The binder covers a mostly helical face of a non-specific lipid-transfer protein from Rosaceae, together with the loop at its N-terminus. This surface mixes hydrophobic side chains with polar and acidic ones. Every structure and every effect on binding described here is computed, not measured.

Target sequence: MGPANGITCQEALMTLMPCEPYLVGSGPGSPAVPCCAGVQTLVSEATSPEIRRNLCECLKTAAAGMKIDPGRLTAIPEYCKVSVPVPLDPNVDCSNLCSQLRSS

Starting antibody Fv: VH: QVQLQQSGAELMNPGASVKISCKSTGYTSNKGFVEWVKQRPGHGLEWMGEIFLGIGLTNHNEKFKGKAIFTADASSNTAYMELSSLTSEDSAVYYCARPKSIYTLELAYWGQGTLVTVSA VL: DVLMTQTPLSLPVSLGDQASISCRSSQTVYKFLGFYLLEWYLQKPGQSPKLLIYKASNRHSGVPDRVSGSGSGTDFTLKISRVEAEDLGVYYCFQRRGKRRTFGGGTKLEIK

Folding the sequences together gives this model.
């Protein structure tokens, strides 16, 4: 059971911590099982456009402090077998996500 | 080592506003959360809210919406809390606190506290 | 809101005693990634609070083994197996549920 206002930025970052070595190129050539499990959890918790927008802002801000490999980032949906409801782009405009997402 | 240095004590008149600062040194990132805690004598600790440095994303305890405003200057790793329309109930020590990283929740680092006294 | 009730409010002890502090939540404490988001803090006289326990039972770095946390659901306990002078002060439990984060009222551990 999540919090009343959905998953918070702090909780989302904690969940995705195992993805960092893959995303910054210091780890294996594919996302580890805990990374993919975290992505699946986050997608399942992102149940409303408001939650998705807040998570988008959160993750974009956190990513700005990292040297993320864009190719690794965009490969996550295929490797992890998950449908990610937002564009995986560090420059995404989070304000438009609610109009783009119908499949979550 | 990590230090959260808060601004000094304030003696304030009712109805005024005060702005408290919390500067992090030795912290590993210029991003991350600063959380604010109020301690009024006889009332224990109260969580007031938080700010994520960088984009200024904030969350409030509902009790403190309209009383506290959180801002930050990420380039100097400094968070601020402004208290408005001060009353004697705002007389307290105010702490800032931070987790070890953006990946943890528990408050590992605490500022020394800032005493705000509002004259009756 | 989630109300956190600590008992006792004051716990007088002799050095070397075992101490047990209760924290009861009005709602099941949020369980996230398999862990209860329940923390314990100690505030010694004249000092800032300091972290002792997180995720209900994990000791923070530097916290001695005589301090332990346990519990589930709505009922959590902090135990000190042999009280030393450095353990005296006010203990607070703290729950995290998104934006609804609540300290308990505090338990003062003091000498008889």
């Amino acid at each position: 059971m999540g919090p009343a206002n959905g998953i918070t930025c702090q909780e989302a970052l904690m969940t995705l911590m195992p993805c960092e070595p893959y995303l910054v190129g210091s780890g294996p050539g594919s996302p580890a099982v805990p990374c993919c499990a975290g992505v699946q959890t986050l997608v399942s918790e992102a149940t409303s456009p408001e939650i998705r927008r807040n998570l988008c802002e959160c993750l974009k801000t956190a990513a700005a402090g990292m040297k993320i490999d864009p190719g690794r980032l965009t490969a996550i949906p295929e490797y992890c077998k998950v449908s990610v409801p937002v564009p995986l782009d560090p420059n995404v405009d989070c304000s438009n996500l609610c109009s783009q997402l119908r499949s979550s | 080592q990590v230090q959260l240095q808060q601004s000094g004590a304030e003696l304030m008149n009712p109805g005024a506003s005060v702005k408290i600062s919390c500067k992090s040194t030795g912290y590993t990132s210029n991003k991350g959360f600063v959380e604010w805690v109020k301690q009024r004598p006889g009332h224990g600790l109260e969580w007031m809210g938080e700010i994520f440095l960088g984009i200024g994303l904030t969350n409030h305890n509902e009790k403190f919406k309209g009383k506290a405003i959180f801002t930050a200057d990420a380039s100097s790793n400094t968070a601020y809390m402004e208290l408005s329309s001060l009353t004697s109930e705002d007389s307290a020590v105010y702490y800032c606190a931070r987790p070890k990283s953006i990946y943890t929740l528990e408050l590992a680092y605490w500022g020394q506290g800032t005493l705000v006294t509002v004259s009756a | 809101d989630v109300l956190m009730t600590q008992t006792p409010l004051s716990l007088p002890v002799s050095l070397g005693d075992q101490a047990s502090i209760s924290c009861r939540s009005s709602q099941t404490v949020y369980k996230f990634l398999g862990f209860y988001l329940l923390e314990w803090y100690l505030q010694k006289p004249g000092q800032s609070p300091k972290l002792l326990i997180y995720k209900a039972s994990n000791r923070h770095s530097g916290v001695p083994d005589r301090v332990s946390g346990s519990g589930s659901g709505t009922d959590f306990t902090l135990k000190i197996s042999r009280v030393e002078a450095e353990d005296l002060g006010v203990y607070y439990c703290f729950q995290r549920r998104g934006k609804r984060r609540t300290f308990g009222g505090g338990t003062k551990l003091e000498i008889k």

Heavy and light chain residues carry the prefixes H: and L:, and target residues have none. Numbering is sequential along each chain. At the start, H:F33 lies against C9, Q10 and L13, while H:E35, H:E50 and L:R101 hydrogen-bond to Q10. CDR-H3 covers L13, M14, M17 and E20, CDR-H2 reaches E57 and T61, and CDR-L1 meets the N-terminal loop, E11 and M14.

The first design makes H:I55S in CDR-H2, and computed binding goes up. Isoleucine touches E57 and T61, whereas serine keeps only T61. Nearby, H:F52 gains L13 and C58, and H:L57 takes over E57, so the smaller residue may let its neighbors settle closer. The mutation is carried forward.

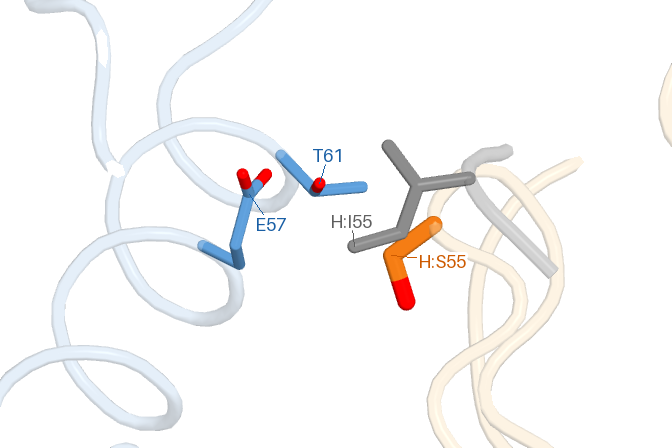
H:I55S beside E57 and T61, with the old side chain gray, the new one orange and target residues blue. These views use one predicted model apiece and draw its polar contacts as dashes; the text counts only contacts that most of the models share.

With H:F33M in CDR-H1 and H:E50Q in CDR-H2, predicted affinity falls sharply. The design replaces the ring lying on C9, Q10 and L13 and neutralizes a hydrogen-bond partner of Q10. No reliable binding position emerges, and either mutation could be responsible.

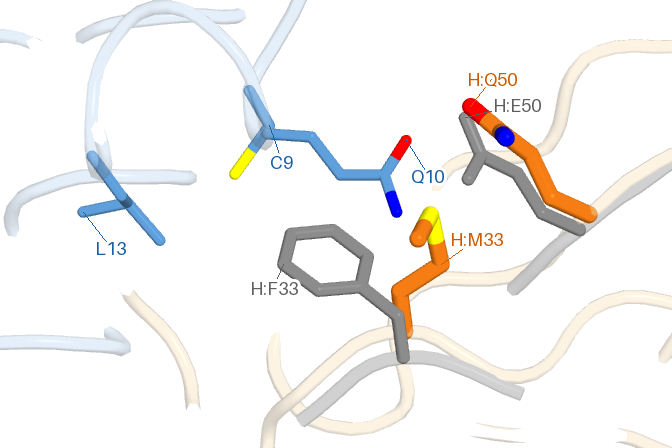
H:F33M and H:E50Q laid onto the earlier pose, near C9, Q10 and L13.

H:L105I, in CDR-H3, leaves computed binding about level. Both isomers rest against Q10 and M14, so the position appears to accept either branching pattern. Leucine stays.

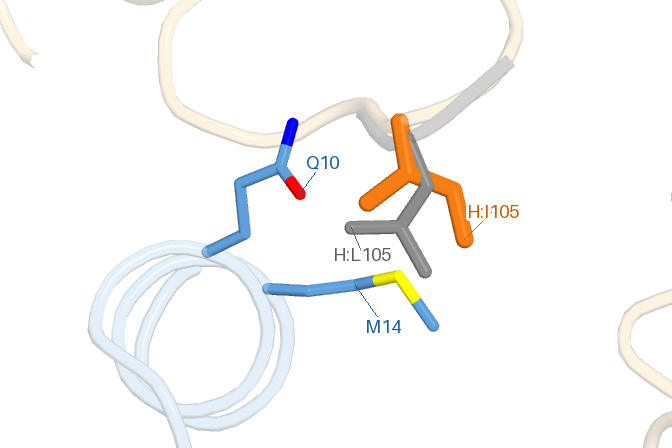
H:L105I with Q10 and M14.

Predicted affinity holds steady with L:R100Q in CDR-L3. Arginine only grazes N5, and glutamine makes no lasting contact, although L:Y30 picks up G2 and L:K99 picks up N5. The mutation is not kept.

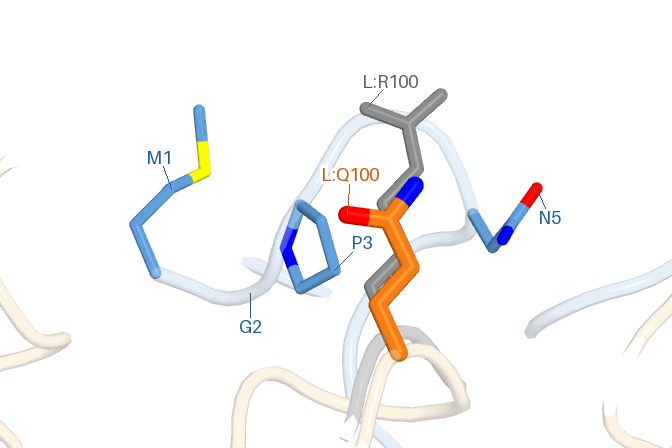
L:R100Q near M1, G2, P3 and N5.

Combining H:E35D in CDR-H1 with H:L105W is computed to be strongly unfavorable. The model cannot place this binder with confidence. The shorter aspartate may fail to reach Q10, or tryptophan may crowd Q10 and M14, but the pair does not separate these explanations.

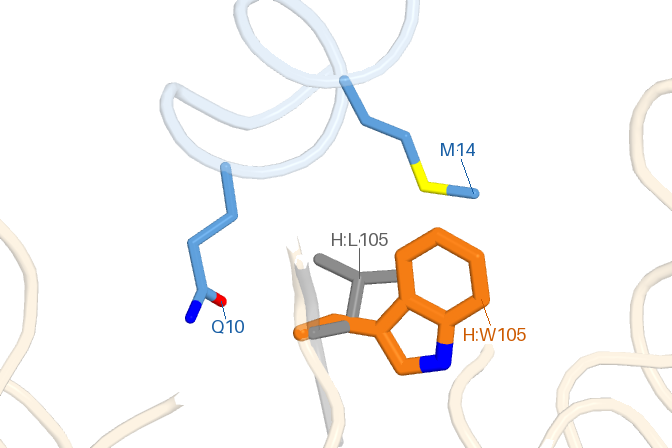
H:L105W laid onto the earlier pose, with Q10 and M14.

L:G98L, in CDR-L3, sends computed binding far down. Glycine only brushes T8 and E11, yet leucine leaves no dependable pose. There may be too little room for it, or the loop may need a backbone shape that glycine adopts more easily. A lightly contacting residue can still matter greatly.

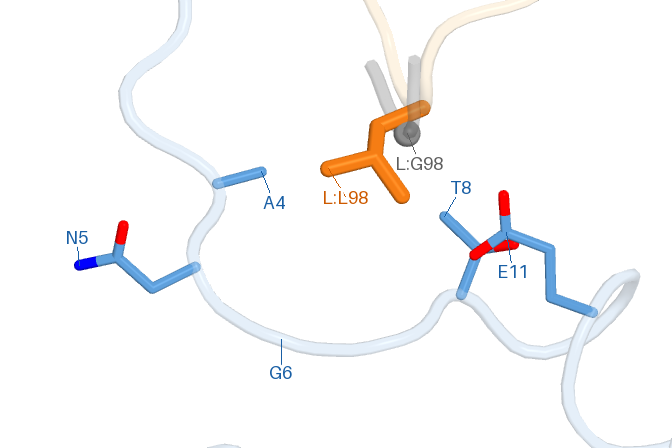
L:G98L near A4, N5, G6, T8 and E11.

For H:F33S with H:S55H, predicted affinity is about unchanged. Serine gives up the ring's contacts with C9, Q10 and L13. The binder adopts a different pose, in which histidine lies against A37 and Q40 and hydrogen-bonds to Q40 and T41. This design therefore does not show that the ring is dispensable in the original pose, and it is set aside.

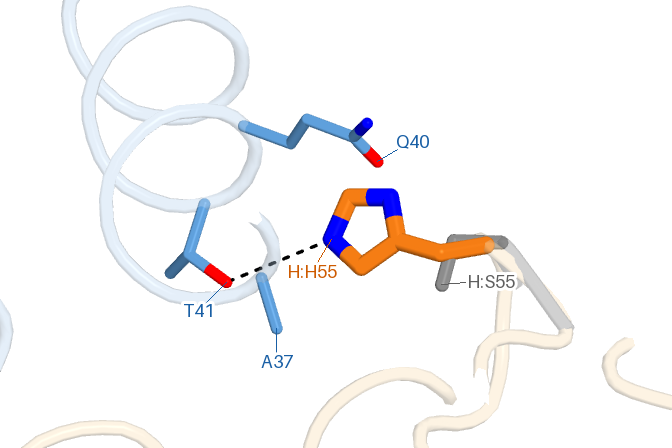
H:S55H with A37, Q40 and T41, the old binder laid onto the new pose.

Computed binding goes down with H:F33L and L:R100K. Leucine keeps Q10 but loses C9 and L13, and lysine has no regular contact. The pose shifts, H:E35 and H:E50 lose their hydrogen bonds to Q10, and H:F52 leaves C58. The broad ring may help align these neighbors, though its replacement is not tested alone.

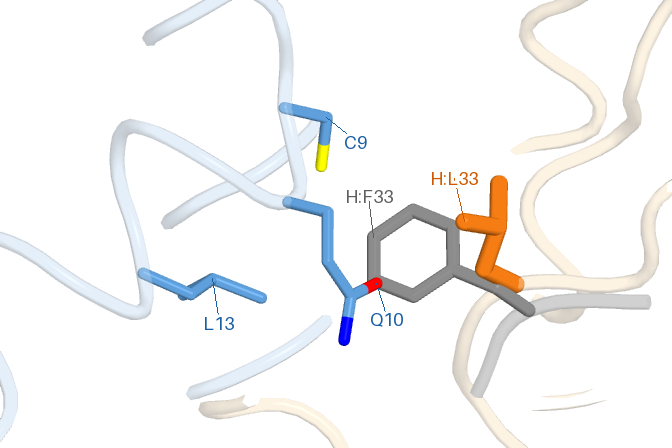
H:F33L with C9, Q10 and L13.

Pairing H:K31L in CDR-H1 with H:S55T is computed to be unfavorable. Lysine rests on T61, while leucine only skims T61 and G65. Threonine still touches T61, but the contacts that H:F52 and H:L57 gained with serine disappear, and new light chain contacts with G2, P3 and I7 do not compensate. Threonine is branched like the original isoleucine, which may explain the reversal, but the loss of lysine could also contribute.

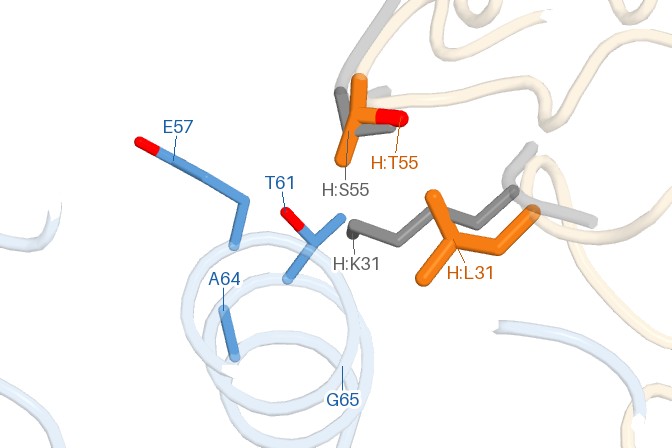
H:K31L and H:S55T near E57, T61, A64 and G65.

With L:R96S in CDR-L3, predicted affinity falls. Arginine makes only marginal contact with Q10 and serine has no steady contact, but H:E50 and L:R101 both lose their hydrogen bonds to Q10. The long, charged side chain probably helps organize the polar groups around that glutamine.

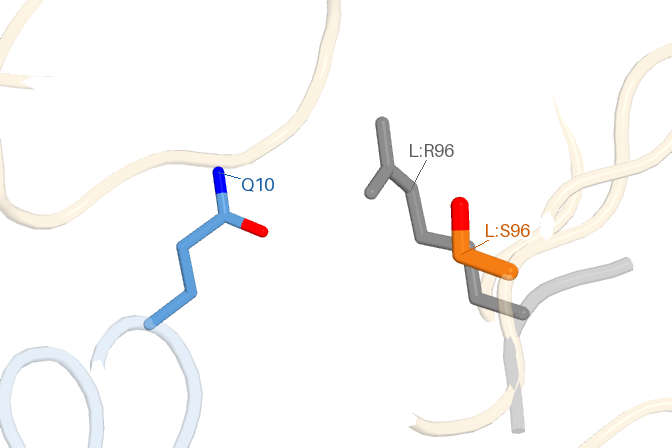
L:R96S beside Q10.

L:R100N is computed to be roughly neutral. Like glutamine, asparagine gives up the faint contact with N5 at no apparent cost, suggesting that this side chain contributes little. Arginine remains.

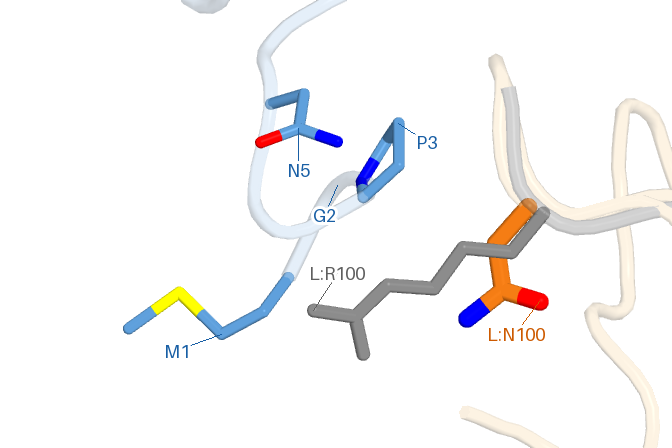
L:R100N near M1, G2, P3 and N5.

The next design makes L:Y30R and L:F32L in CDR-L1, and predicted affinity rises sharply. In the best design so far, the tyrosine hardly reaches E11. Arginine lies against E11 and forms salt bridges with it and E45, a natural match for this acidic patch. Leucine keeps the phenylalanine's contact with E11 and trades M14 for T15.

Elsewhere, L:L33 moves from M14 to A37, H:K31 gains hydrogen bonds to the backbone of T61 and A62, and H:E50 loses its bond to Q10. The salt bridges are a plausible source of the gain, but neither mutation is isolated. Both are carried forward.

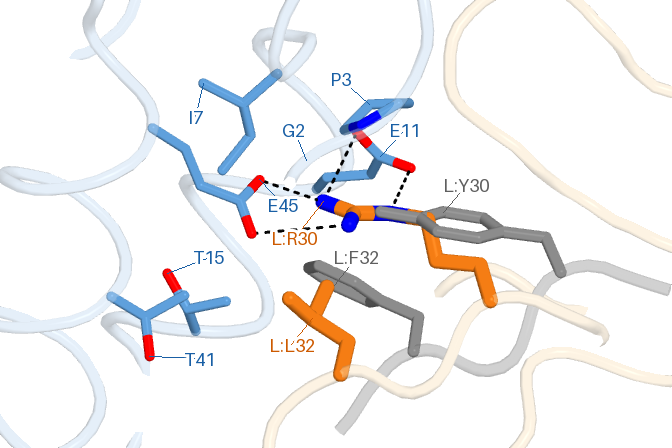
L:Y30R and L:F32L with the target surface around E11, T15 and E45.

Computed binding goes up when H:L105I is combined with L:L33A in CDR-L1. Isoleucine again keeps Q10 and M14. Alanine gives up leucine's packing on T15, A37 and G38, and just brushes M14 and T15. H:L105I alone was neutral in an earlier background, which tentatively points to alanine or the combination, but the contacts do not explain the gain. This becomes the best design so far.

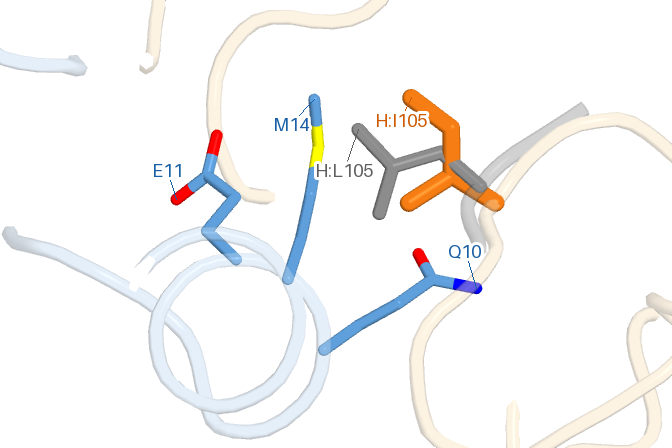
H:L105I with Q10, E11 and M14.

H:L57V, in CDR-H2, barely moves predicted affinity. Valine keeps C9 and N54 but no longer reaches E57 or C58. H:F52 also loses C9, and H:K31 loses its bond to the A62 backbone. This edge of the interface seems to tolerate some lost contact, but leucine is retained.

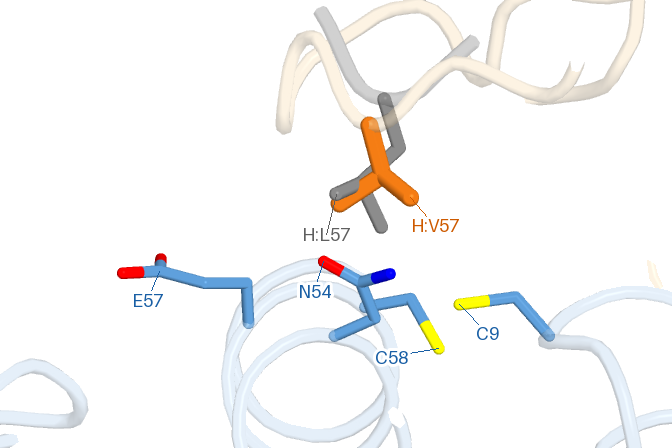
H:L57V with C9, N54, E57 and C58.

Together, H:S55Y and L:G98T bring computed binding down. Tyrosine adds E57 to the T61 contact, while H:L57 loses E57, H:F52 loses L13 and H:K31 loses its bond to A62. Threonine preserves the backbone hydrogen bond that L:G98 now makes to E11. The pattern suggests that tyrosine displaces its neighbors, although a cost from threonine cannot be excluded.

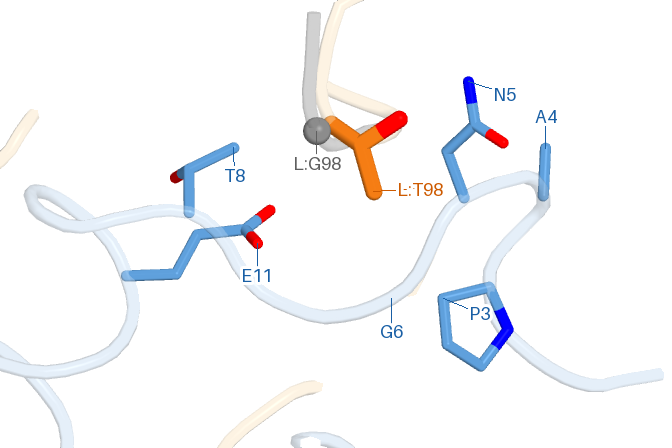
L:G98T near P3, A4, N5, G6, T8 and E11.

Predicted affinity falls with H:L57M and L:R30S. Methionine keeps N54, E57 and C58 but loses C9, and H:F52 lifts off L13 and C58. Serine gives up the contact with P3 and the salt bridges to E11 and E45, while L:L32 gains M14. The result fits a useful role for the arginine, though methionine may share the cost.

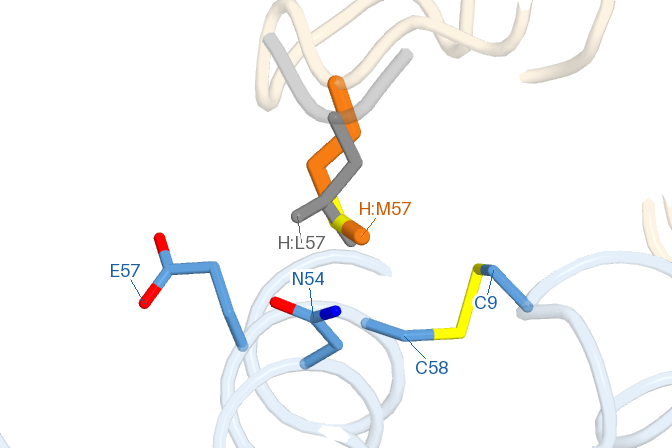
H:L57M with C9, N54, E57 and C58.

L:A33Q with L:R100Y leaves computed binding essentially where it is. Glutamine reaches further than alanine, resting on T15 and hydrogen-bonding to it and to the backbone of T15 and P34. Tyrosine exchanges arginine's contact with A4 for a hydrogen bond to N5. These peripheral bonds may do little more than replace bonds to water, and neither mutation is kept.

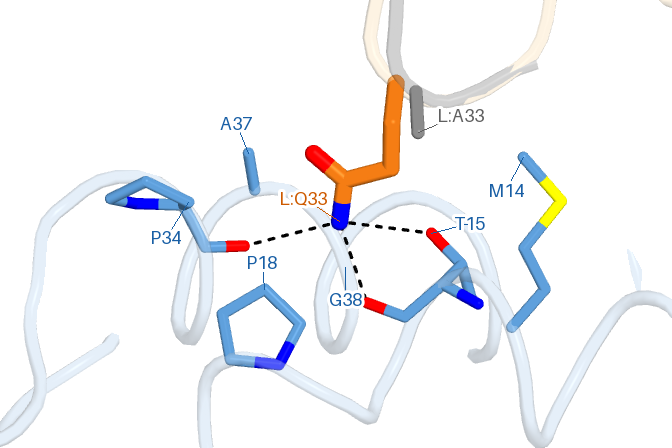
L:A33Q near M14, T15, P18, P34, A37 and G38.

The best design overall carries H:I55S, H:L105I, L:Y30R, L:F32L and L:L33A. Its predicted affinity is far above that of the start, and its interface is modelled with confidence.

Final sequence: VH: QVQLQQSGAELMNPGASVKISCKSTGYTSNKGFVEWVKQRPGHGLEWMGEIFLGSGLTNHNEKFKGKAIFTADASSNTAYMELSSLTSEDSAVYYCARPKSIYTIELAYWGQGTLVTVSA VL: DVLMTQTPLSLPVSLGDQASISCRSSQTVRKLAGFYLLEWYLQKPGQSPKLLIYKASNRHSGVPDRVSGSGSGTDFTLKISRVEAEDLGVYYCFQRRGKRRTFGGGTKLEIK

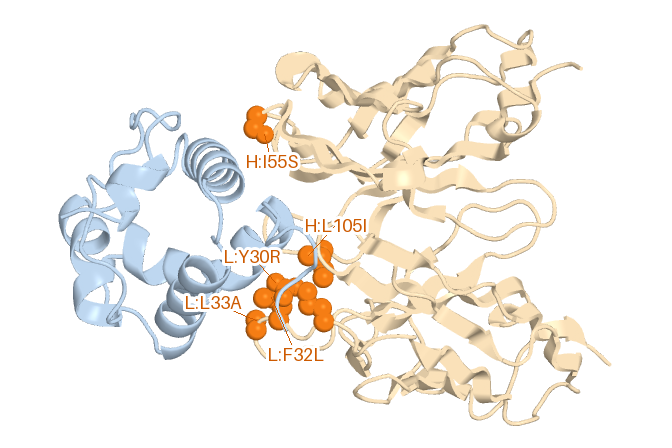
The whole final complex, with the target pale blue, the binder pale orange and side chains that differ from the start as orange spheres.

On this target, the predictions favor hydrophobic cover around a polar anchor at Q10. In the best design, the rings of H:F33 and H:F52 cover C9 and L13, and H:Y103 spans L13 and M17 while hydrogen-bonding to E20. Leucine or isoleucine suits H:105, against Q10 and M14. Q10 hydrogen-bonds to H:E35, L:R96 and L:R101, so long polar side chains are worth preserving there.

Around that center, the predictions favor arginine at L:30 facing E11 and E45, accompanied by leucine at L:32 and alanine at L:33. They also favor glycine at L:98, serine at H:55, leucine or valine at H:57, and lysine at H:31 reaching the backbone of T61, A62 and A64. L:100 tolerates varied polar residues with no predicted gain.

The clearest things to avoid are leucine at L:98 and serine at L:96, each computed to be unfavorable alone. Replacing H:F33, shortening H:E35, or enlarging H:55 or H:105 also looks risky, though that evidence comes mostly from paired mutations. Extra contacts at the rim do not reliably raise predicted affinity, so judge each mutation by what its neighbors gain or lose as well.